# Side-chain changes in a nanobody against an IreB family regulatory phosphoprotein

The target was an IreB family regulatory phosphoprotein from Eubacteriales.

Target sequence: MKQQERFFRRRMREIVSAIRAVGLDPYSQLAGYLRTGDDAYITQYENARIKIRFLDRDDVFQFLQEHLRQEKLDAPSVPEGNSNQSSM

Starting nanobody, numbered sequentially along the chain: QVQLQESGGGLVQAGESLRLSCAASGGTFIINAMGWFRQAPGKEREFVASIFVSSGNTYAMDFVKGRFTISRDNSKNTLYLQMNSLKPEDTAVYYCAAFARDLSSSSPEGKVYWGQGTQVTVSS

This is the structural model for those sequences.
Amino acid sequence: MKQQERFFRRRMREIVSAIRAVGLDPYSQLAGYLRTGDDAYITQYENARIKIRFLDRDDVFQFLQEHLRQEKLDAPSVPEGNSNQSSM
Amino acid sequence: QVQLQESGGGLVQAGESLRLSCAASGGTFIINAMGWFRQAPGKEREFVASIFVSSGNTYAMDFVKGRFTISRDNSKNTLYLQMNSLKPEDTAVYYCAAFARDLSSSSPEGKVYWGQGTQVTVSS
Repeated sequence: MKQQERFFRRRMREIVSAIRAVGLDPYSQLAGYLRTGDDAYITQYENARIKIRFLDRDDVFQFLQEHLRQEKLDAPSVPEGNSNQSSM
Repeated sequence: QVQLQESGGGLVQAGESLRLSCAASGGTFIINAMGWFRQAPGKEREFVASIFVSSGNTYAMDFVKGRFTISRDNSKNTLYLQMNSLKPEDTAVYYCAAFARDLSSSSPEGKVYWGQGTQVTVSS
């Protein structure tokens, strides 16, 4: 149980990092993947498209919800400027 | 090192069923998830279905939904794909894959392991 949560977080960070490395916003890409089931939203870079298939979609959804909660605590508003947050 | 061996492929007629198996072996490892992919001639490999070990949840792509069922044996480390109502467009090499961590490694990072594939041919 706890080891599965640790493995999930590490693999998710790898996927997020890969999406950022290709200049895309990881949270919008993950949301598109969850909404459509289409892994074309996830880059092939660093095998992220394959890796995402081994993460439970419920856990990926929970990860996105946690990110939104953390974003509220750290930086409450995202104005219209670089609203895609691709530089993270 | 983790090794995956598929079996159960073959030649069948449209409308028939096959059951694929995938045995995981080769040391001490923890499997986080397993899945099936397939690759038809001239096409890219595509995801078919997965099972997540900790939750027991499964997910299958719409093009096989209701026809294919992924499952795992209670004895662990054996993955199945029950394929019903087979169609000629299901013809492909089917690959078992696992996201697993090798506990014998000094840096036991999880990674994806692949089987060699098993051929499924569905004739009309």

Nothing was measured in a lab: every structure and every effect described here was predicted by computer.

## F52G/N57D

In the binder's CDR2, F52 rested against target F54, L55 and D56, while N57 hydrogen-bonded to D56. Together, F52G and N57D were predicted to lower affinity sharply. The variant had no reliable pose. Losing a ring and placing an acid beside target D56 could both have hurt, and the starting design remained the parent.

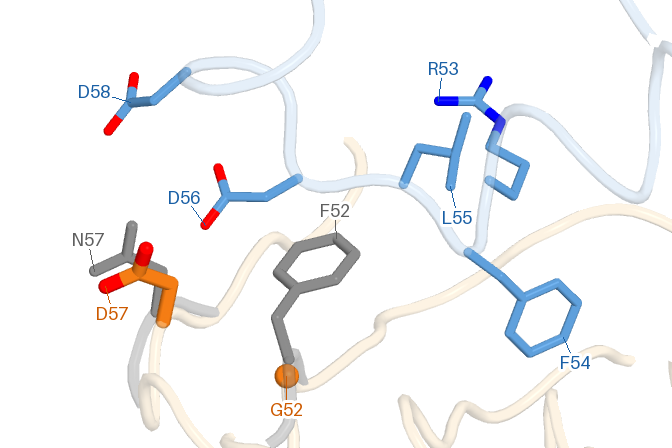
F52G/N57D laid onto the parent's pose near target R53, F54, L55, D56 and D58, with old side chains gray, new ones orange and target residues blue. In every panel, a dashed line is a polar contact in that particular model; a bond that most other predictions lack is treated as absent in the text.

## S54R/N57S

Binder S54, also in CDR2, touched target Q4, and N57 bonded to target D56. The S54R/N57S variant was computed to be a worse binder and was dropped. The arginine kept the Q4 contact and formed a salt bridge with target D59, but the serine only grazed D56, and binder V112 left target I50. The new bridge apparently did not cover those losses.

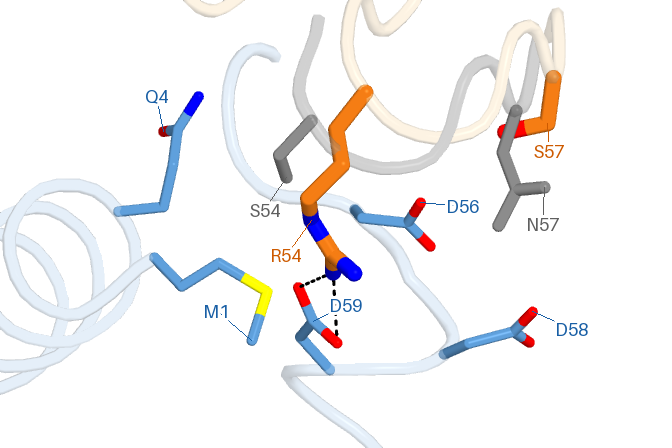
S54R/N57S with target M1, Q4, D56, D58 and D59.

## M34I/E109I

Binder M34 in CDR1 only brushed target F54, and E109 in CDR3 lay near the like-charged target E14. Predicted affinity for M34I/E109I was compromised, so the parent stayed. I34 was as marginal as the methionine, and I109 found no stable partner. Removing a repulsion might have been expected to help, and the contacts did not explain the decline.

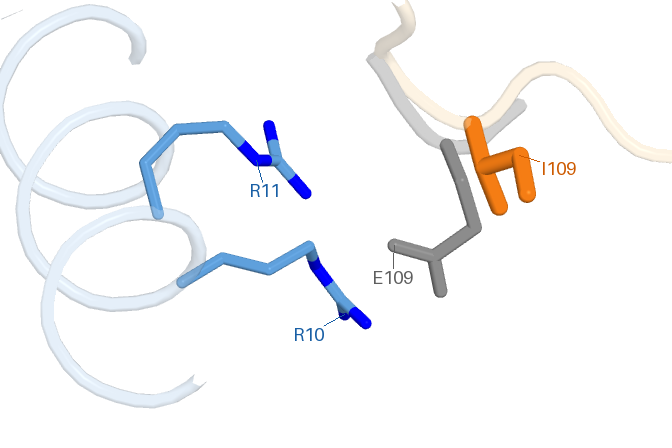
E109I with target R10 and R11.

## N57E

This change alone replaced the binder asparagine that hydrogen-bonded to target D56. For modelled binding, N57E was detrimental, and it was discarded. No dependable pose emerged. An amide can donate a hydrogen bond to aspartate, whereas a charged glutamate cannot and would probably be repelled.

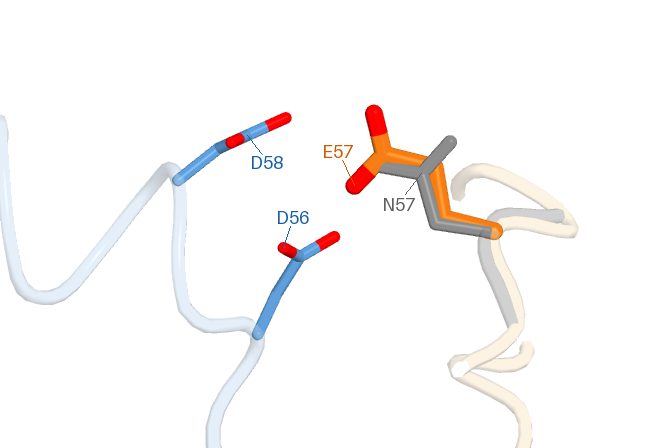
N57E laid onto the parent's pose beside target D56 and D58.

## N57K/A97T

Here binder N57, the partner of target D56, became lysine, and A97, which sat against target F54 at the base of CDR3, became threonine. The pair greatly lowered predicted affinity and was rejected. The binder could not be placed with confidence. Although lysine complements aspartate in charge, it may have fitted less well than the short amide, or the branched threonine may have crowded target F54.

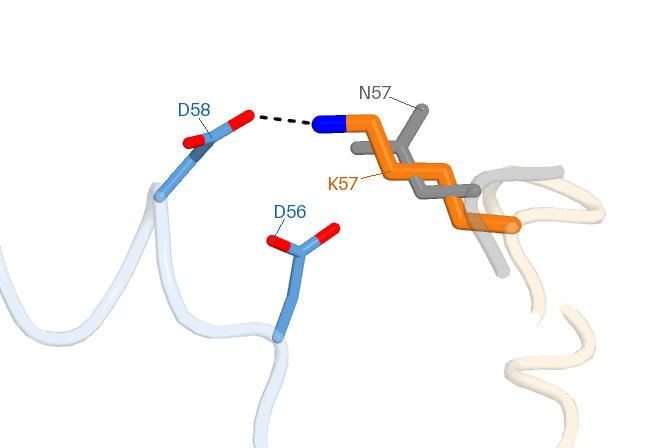
N57K with target D56 and D58.

## F99S

Binder F99 in CDR3 lay against target R11 and F54. The predictions marked F99S as a worse binder, and the parent was kept. The nanobody adopted a different pose, with S99 hydrogen-bonding to the backbone of target R53. A small, neutral side chain probably offered too little to hold the original position between R11 and F54.

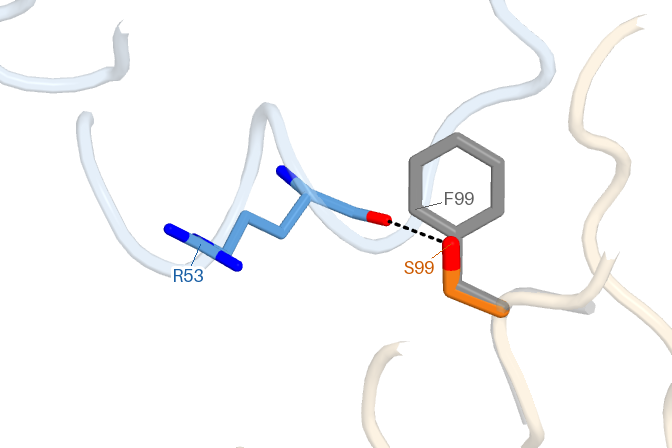
F99S near target R53, with the parent laid onto the new pose.

## S50D/F52G

In CDR2, binder S50 skimmed target R53, while F52 covered target F54, L55 and D56. Computed affinity for S50D/F52G was severely compromised, and neither change was retained. With no trustworthy pose, there was no evidence that the aspartate paired with R53. Both variants carrying G52 had fared very badly, though each had a second change that could have been responsible.

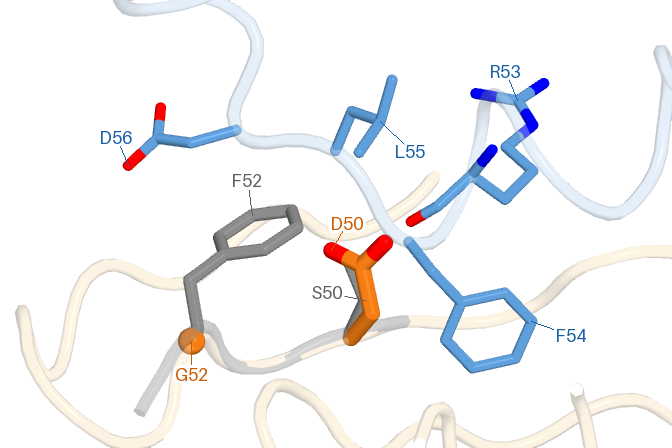
S50D/F52G laid onto the parent's pose beside target R53, F54, L55 and D56.

## N32L/F52L

Binder N32 in CDR1 touched Q4 and F7 on the target's first helix, and F52 spanned target F54, L55 and D56. As far as predicted binding went, N32L/F52L was detrimental and was set aside. L32 kept only F7, L52 lost L55, and binder framework residue F37 came away from target F54. The interface seemed to have loosened in several places, with neither leucine clearly to blame.

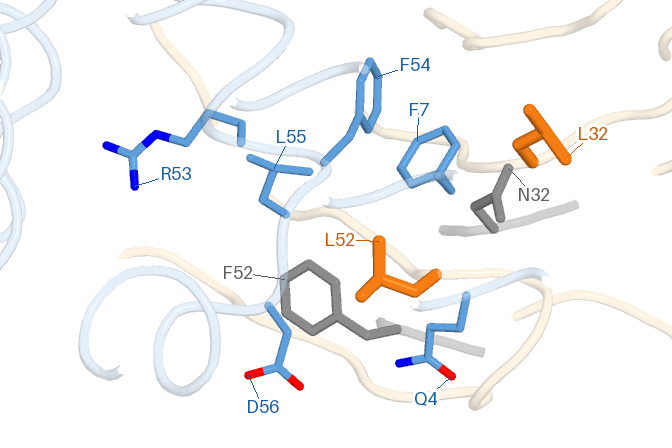
N32L/F52L with target Q4, F7, R53, F54, L55 and D56.

## F99D

This variant put an acid in place of the binder ring that lay against target R11 and F54. F99D raised predicted affinity and became the parent. D99 formed a salt bridge with R11 while touching target F7 and F54. Further along CDR3, E109 now met target R10, and G110 made a backbone hydrogen bond to R11. Charge pairing, which serine could not supply, probably helped settle the loop against this arginine-rich helix.

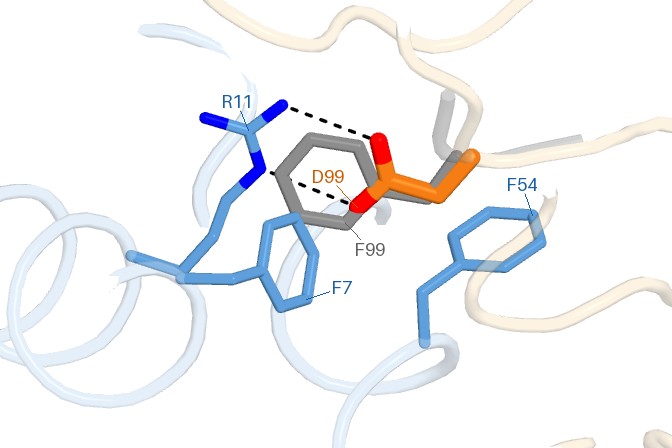
F99D with target F7, R11 and F54.

## S50G/D99L

Binder S50 had only a faint contact with target R53, whereas D99 bridged to target R11 and touched F7 and F54. S50G/D99L came out as a far worse binder in the predictions, so the F99D parent stood. G50 made no lasting contact, and L99 touched the same residues as the aspartate without the salt bridge. Binder E44 gained a bridge to target R49, but N57 lost its bond to target D56. The missing charge at 99 was a plausible cause, although the glycine could have contributed.

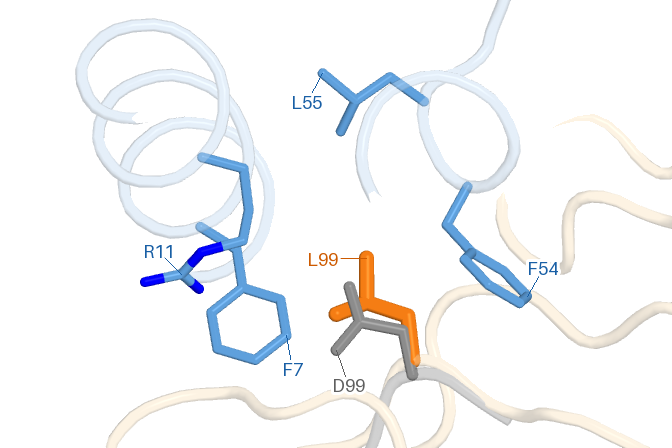
D99L with target F7, R11, F54 and L55.

## N32D/V112I

In the parent, binder N32 touched target F7, and V112 in CDR3 rested on target I50 and F54. Predicted affinity for N32D/V112I was improved, and both changes were carried forward. D32 stayed on F7, while I112 extended valine's contacts to target K51. Binder R101 also came near the like-charged target R10. A slightly larger hydrophobe may have filled its patch better, and an acid may have suited the basic helix, but the two effects were not separated.

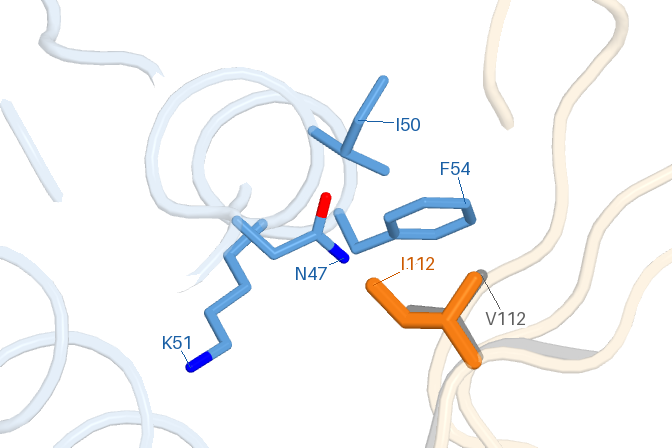
V112I with target N47, I50, K51 and F54.

## I112K

Binder I112 nestled against target I50, K51 and F54. For computed binding, I112K was highly detrimental, and the isoleucine stayed. The variant yielded no credible pose. Lysine would have put a charge on a hydrophobic patch, right beside another lysine, which suggested that this position needed a nonpolar side chain.

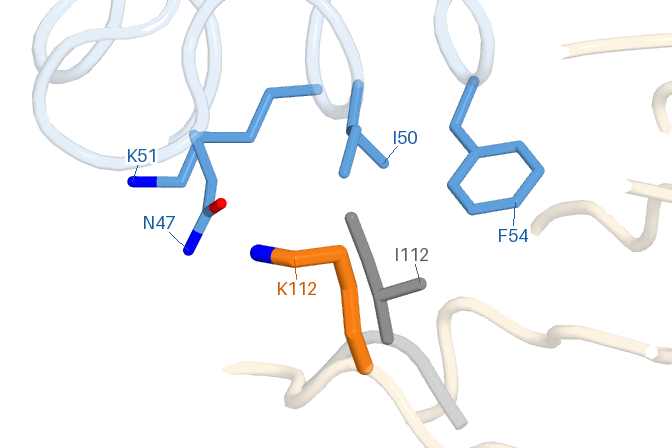
I112K with target N47, I50, K51 and F54.

## F52N/E109D

Binder F52 still lay on target F54, L55 and D56, while E109 touched target R10 and made a backbone hydrogen bond with it. F52N/E109D left predicted affinity about unchanged and did not replace the parent. N52 touched only D56, and binder F37 lost target R53 and F54, but D109 added a salt bridge to R10. Gain and loss may have cancelled, or neither may have mattered much.

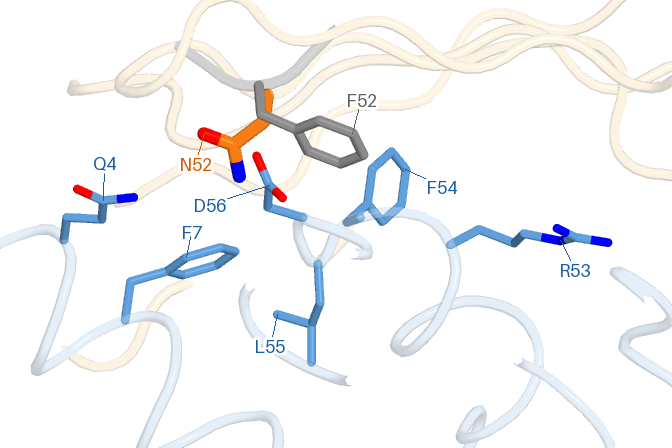
F52N with target Q4, F7, R53, F54, L55 and D56.

## F52Y/G110W

Binder F52 covered target F54, L55 and D56, and G110 in CDR3 offered only its backbone hydrogen bond to target R11. F52Y/G110W was predicted to be a better binder and became the parent. Y52 kept the ring contacts and added a hydrogen bond to the backbone of target R53. W110 preserved the R11 bond and spread across target R6, F7 and R10, where its broad ring presumably suited both the phenylalanine and the arginines. Binder I30 also reached target Q3, while R101's like-charged neighbor switched from target R10 to R6. Either change could have supplied the gain.

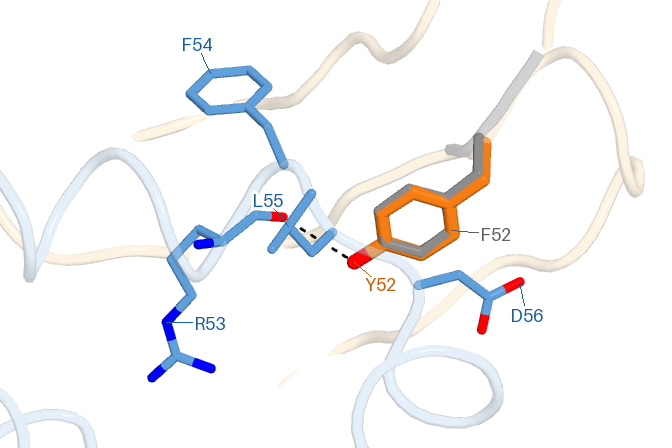
F52Y with target R53, F54, L55 and D56.

## D99I/W110I

Both binder residues faced the target's first helix, D99 bridging to R11 and W110 covering R6, F7 and R10. Modelled affinity for D99I/W110I was badly compromised, and the parent was retained. I99 touched target F7 and F54 but had no salt bridge, and I110 scarcely reached R11. Binder I112 picked up target N47 and I50, but I30 left target Q3, and N57 lost contacts with target D56 and D58. Aliphatic side chains were probably poor substitutes for an acid and a large ring on this basic surface.

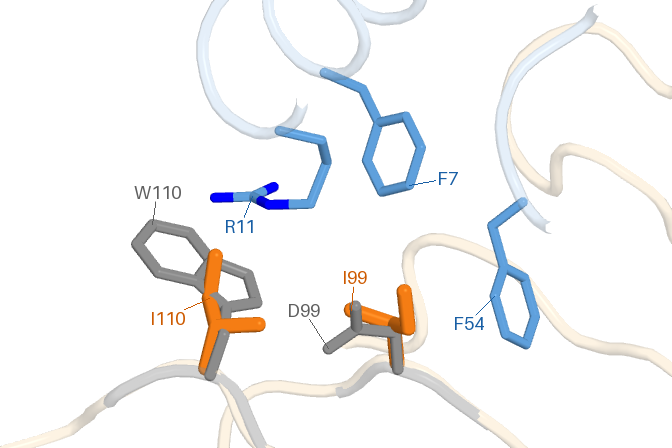
D99I/W110I with target F7, R11 and F54, with the parent laid onto the new pose.

## Y52V

Binder Y52 bonded to the backbone of target R53 and lay over target F54, L55 and D56. As far as predicted binding went, Y52V was roughly neutral, and tyrosine was kept. V52 touched only D56, but binder S50 took over the R53 backbone bond and Y59 bonded to D56. Meanwhile binder N57 lost contacts with D56 and D58, and A97 left F54. Neighbors could apparently compensate for the ring, which hinted, without proving it, that W110 had supplied more of the earlier gain.

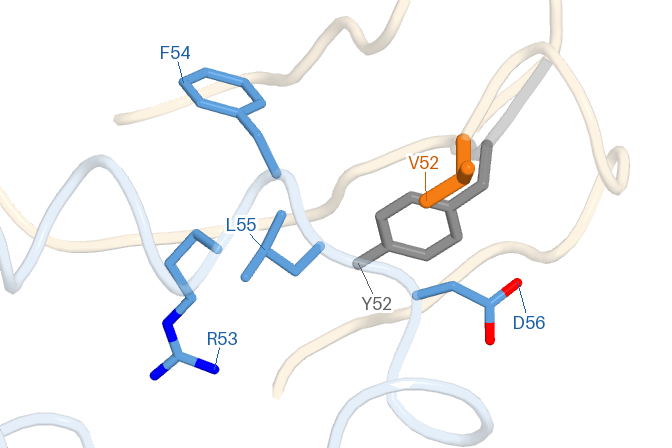
Y52V with target R53, F54, L55 and D56.

## The final design

The best design carried N32D/F52Y/F99D/G110W/V112I. It was predicted to bind far better than the starting nanobody, with a confidently modelled interface.

Final sequence: QVQLQESGGGLVQAGESLRLSCAASGGTFIIDAMGWFRQAPGKEREFVASIYVSSGNTYAMDFVKGRFTISRDNSKNTLYLQMNSLKPEDTAVYYCAADARDLSSSSPEWKIYWGQGTQVTVSS

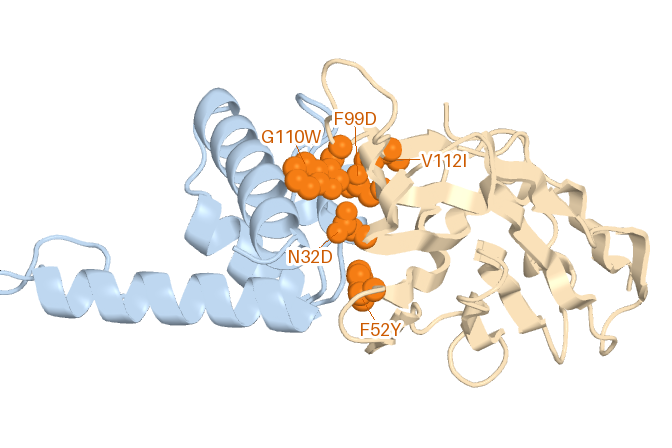
The final complex, with the target pale blue, the binder pale orange and side chains that differ from the start as orange spheres.

## What this target wants from a binder

On the target's basic first helix, the predictions favored acids and a broad aromatic ring. The clearest case was binder D99, paired with target R11. In the final model, binder E109 also bridged to target R10, W110 covered R6, F7 and R10, and D32 touched F7 and bonded to Q3. Serine at 99 was disfavored, as were variants with aliphatic residues at 99, 109 or 110, though those all carried two changes.

Around target I50 and F54, the predictions favored nonpolar packing, supplied by binder A33, F37, A97, I112 and W114. Lysine at 112 was strongly disfavored.

At target D56, they favored neutral hydrogen-bond donors, here binder S55 and N57. Every variant that replaced N57 fared worse, although only glutamate was tested alone. Binder position 52 was more forgiving: tyrosine made the most complete contacts, but valine did about as well. Glycine there appeared only in heavily disfavored pairs and would be a risky choice.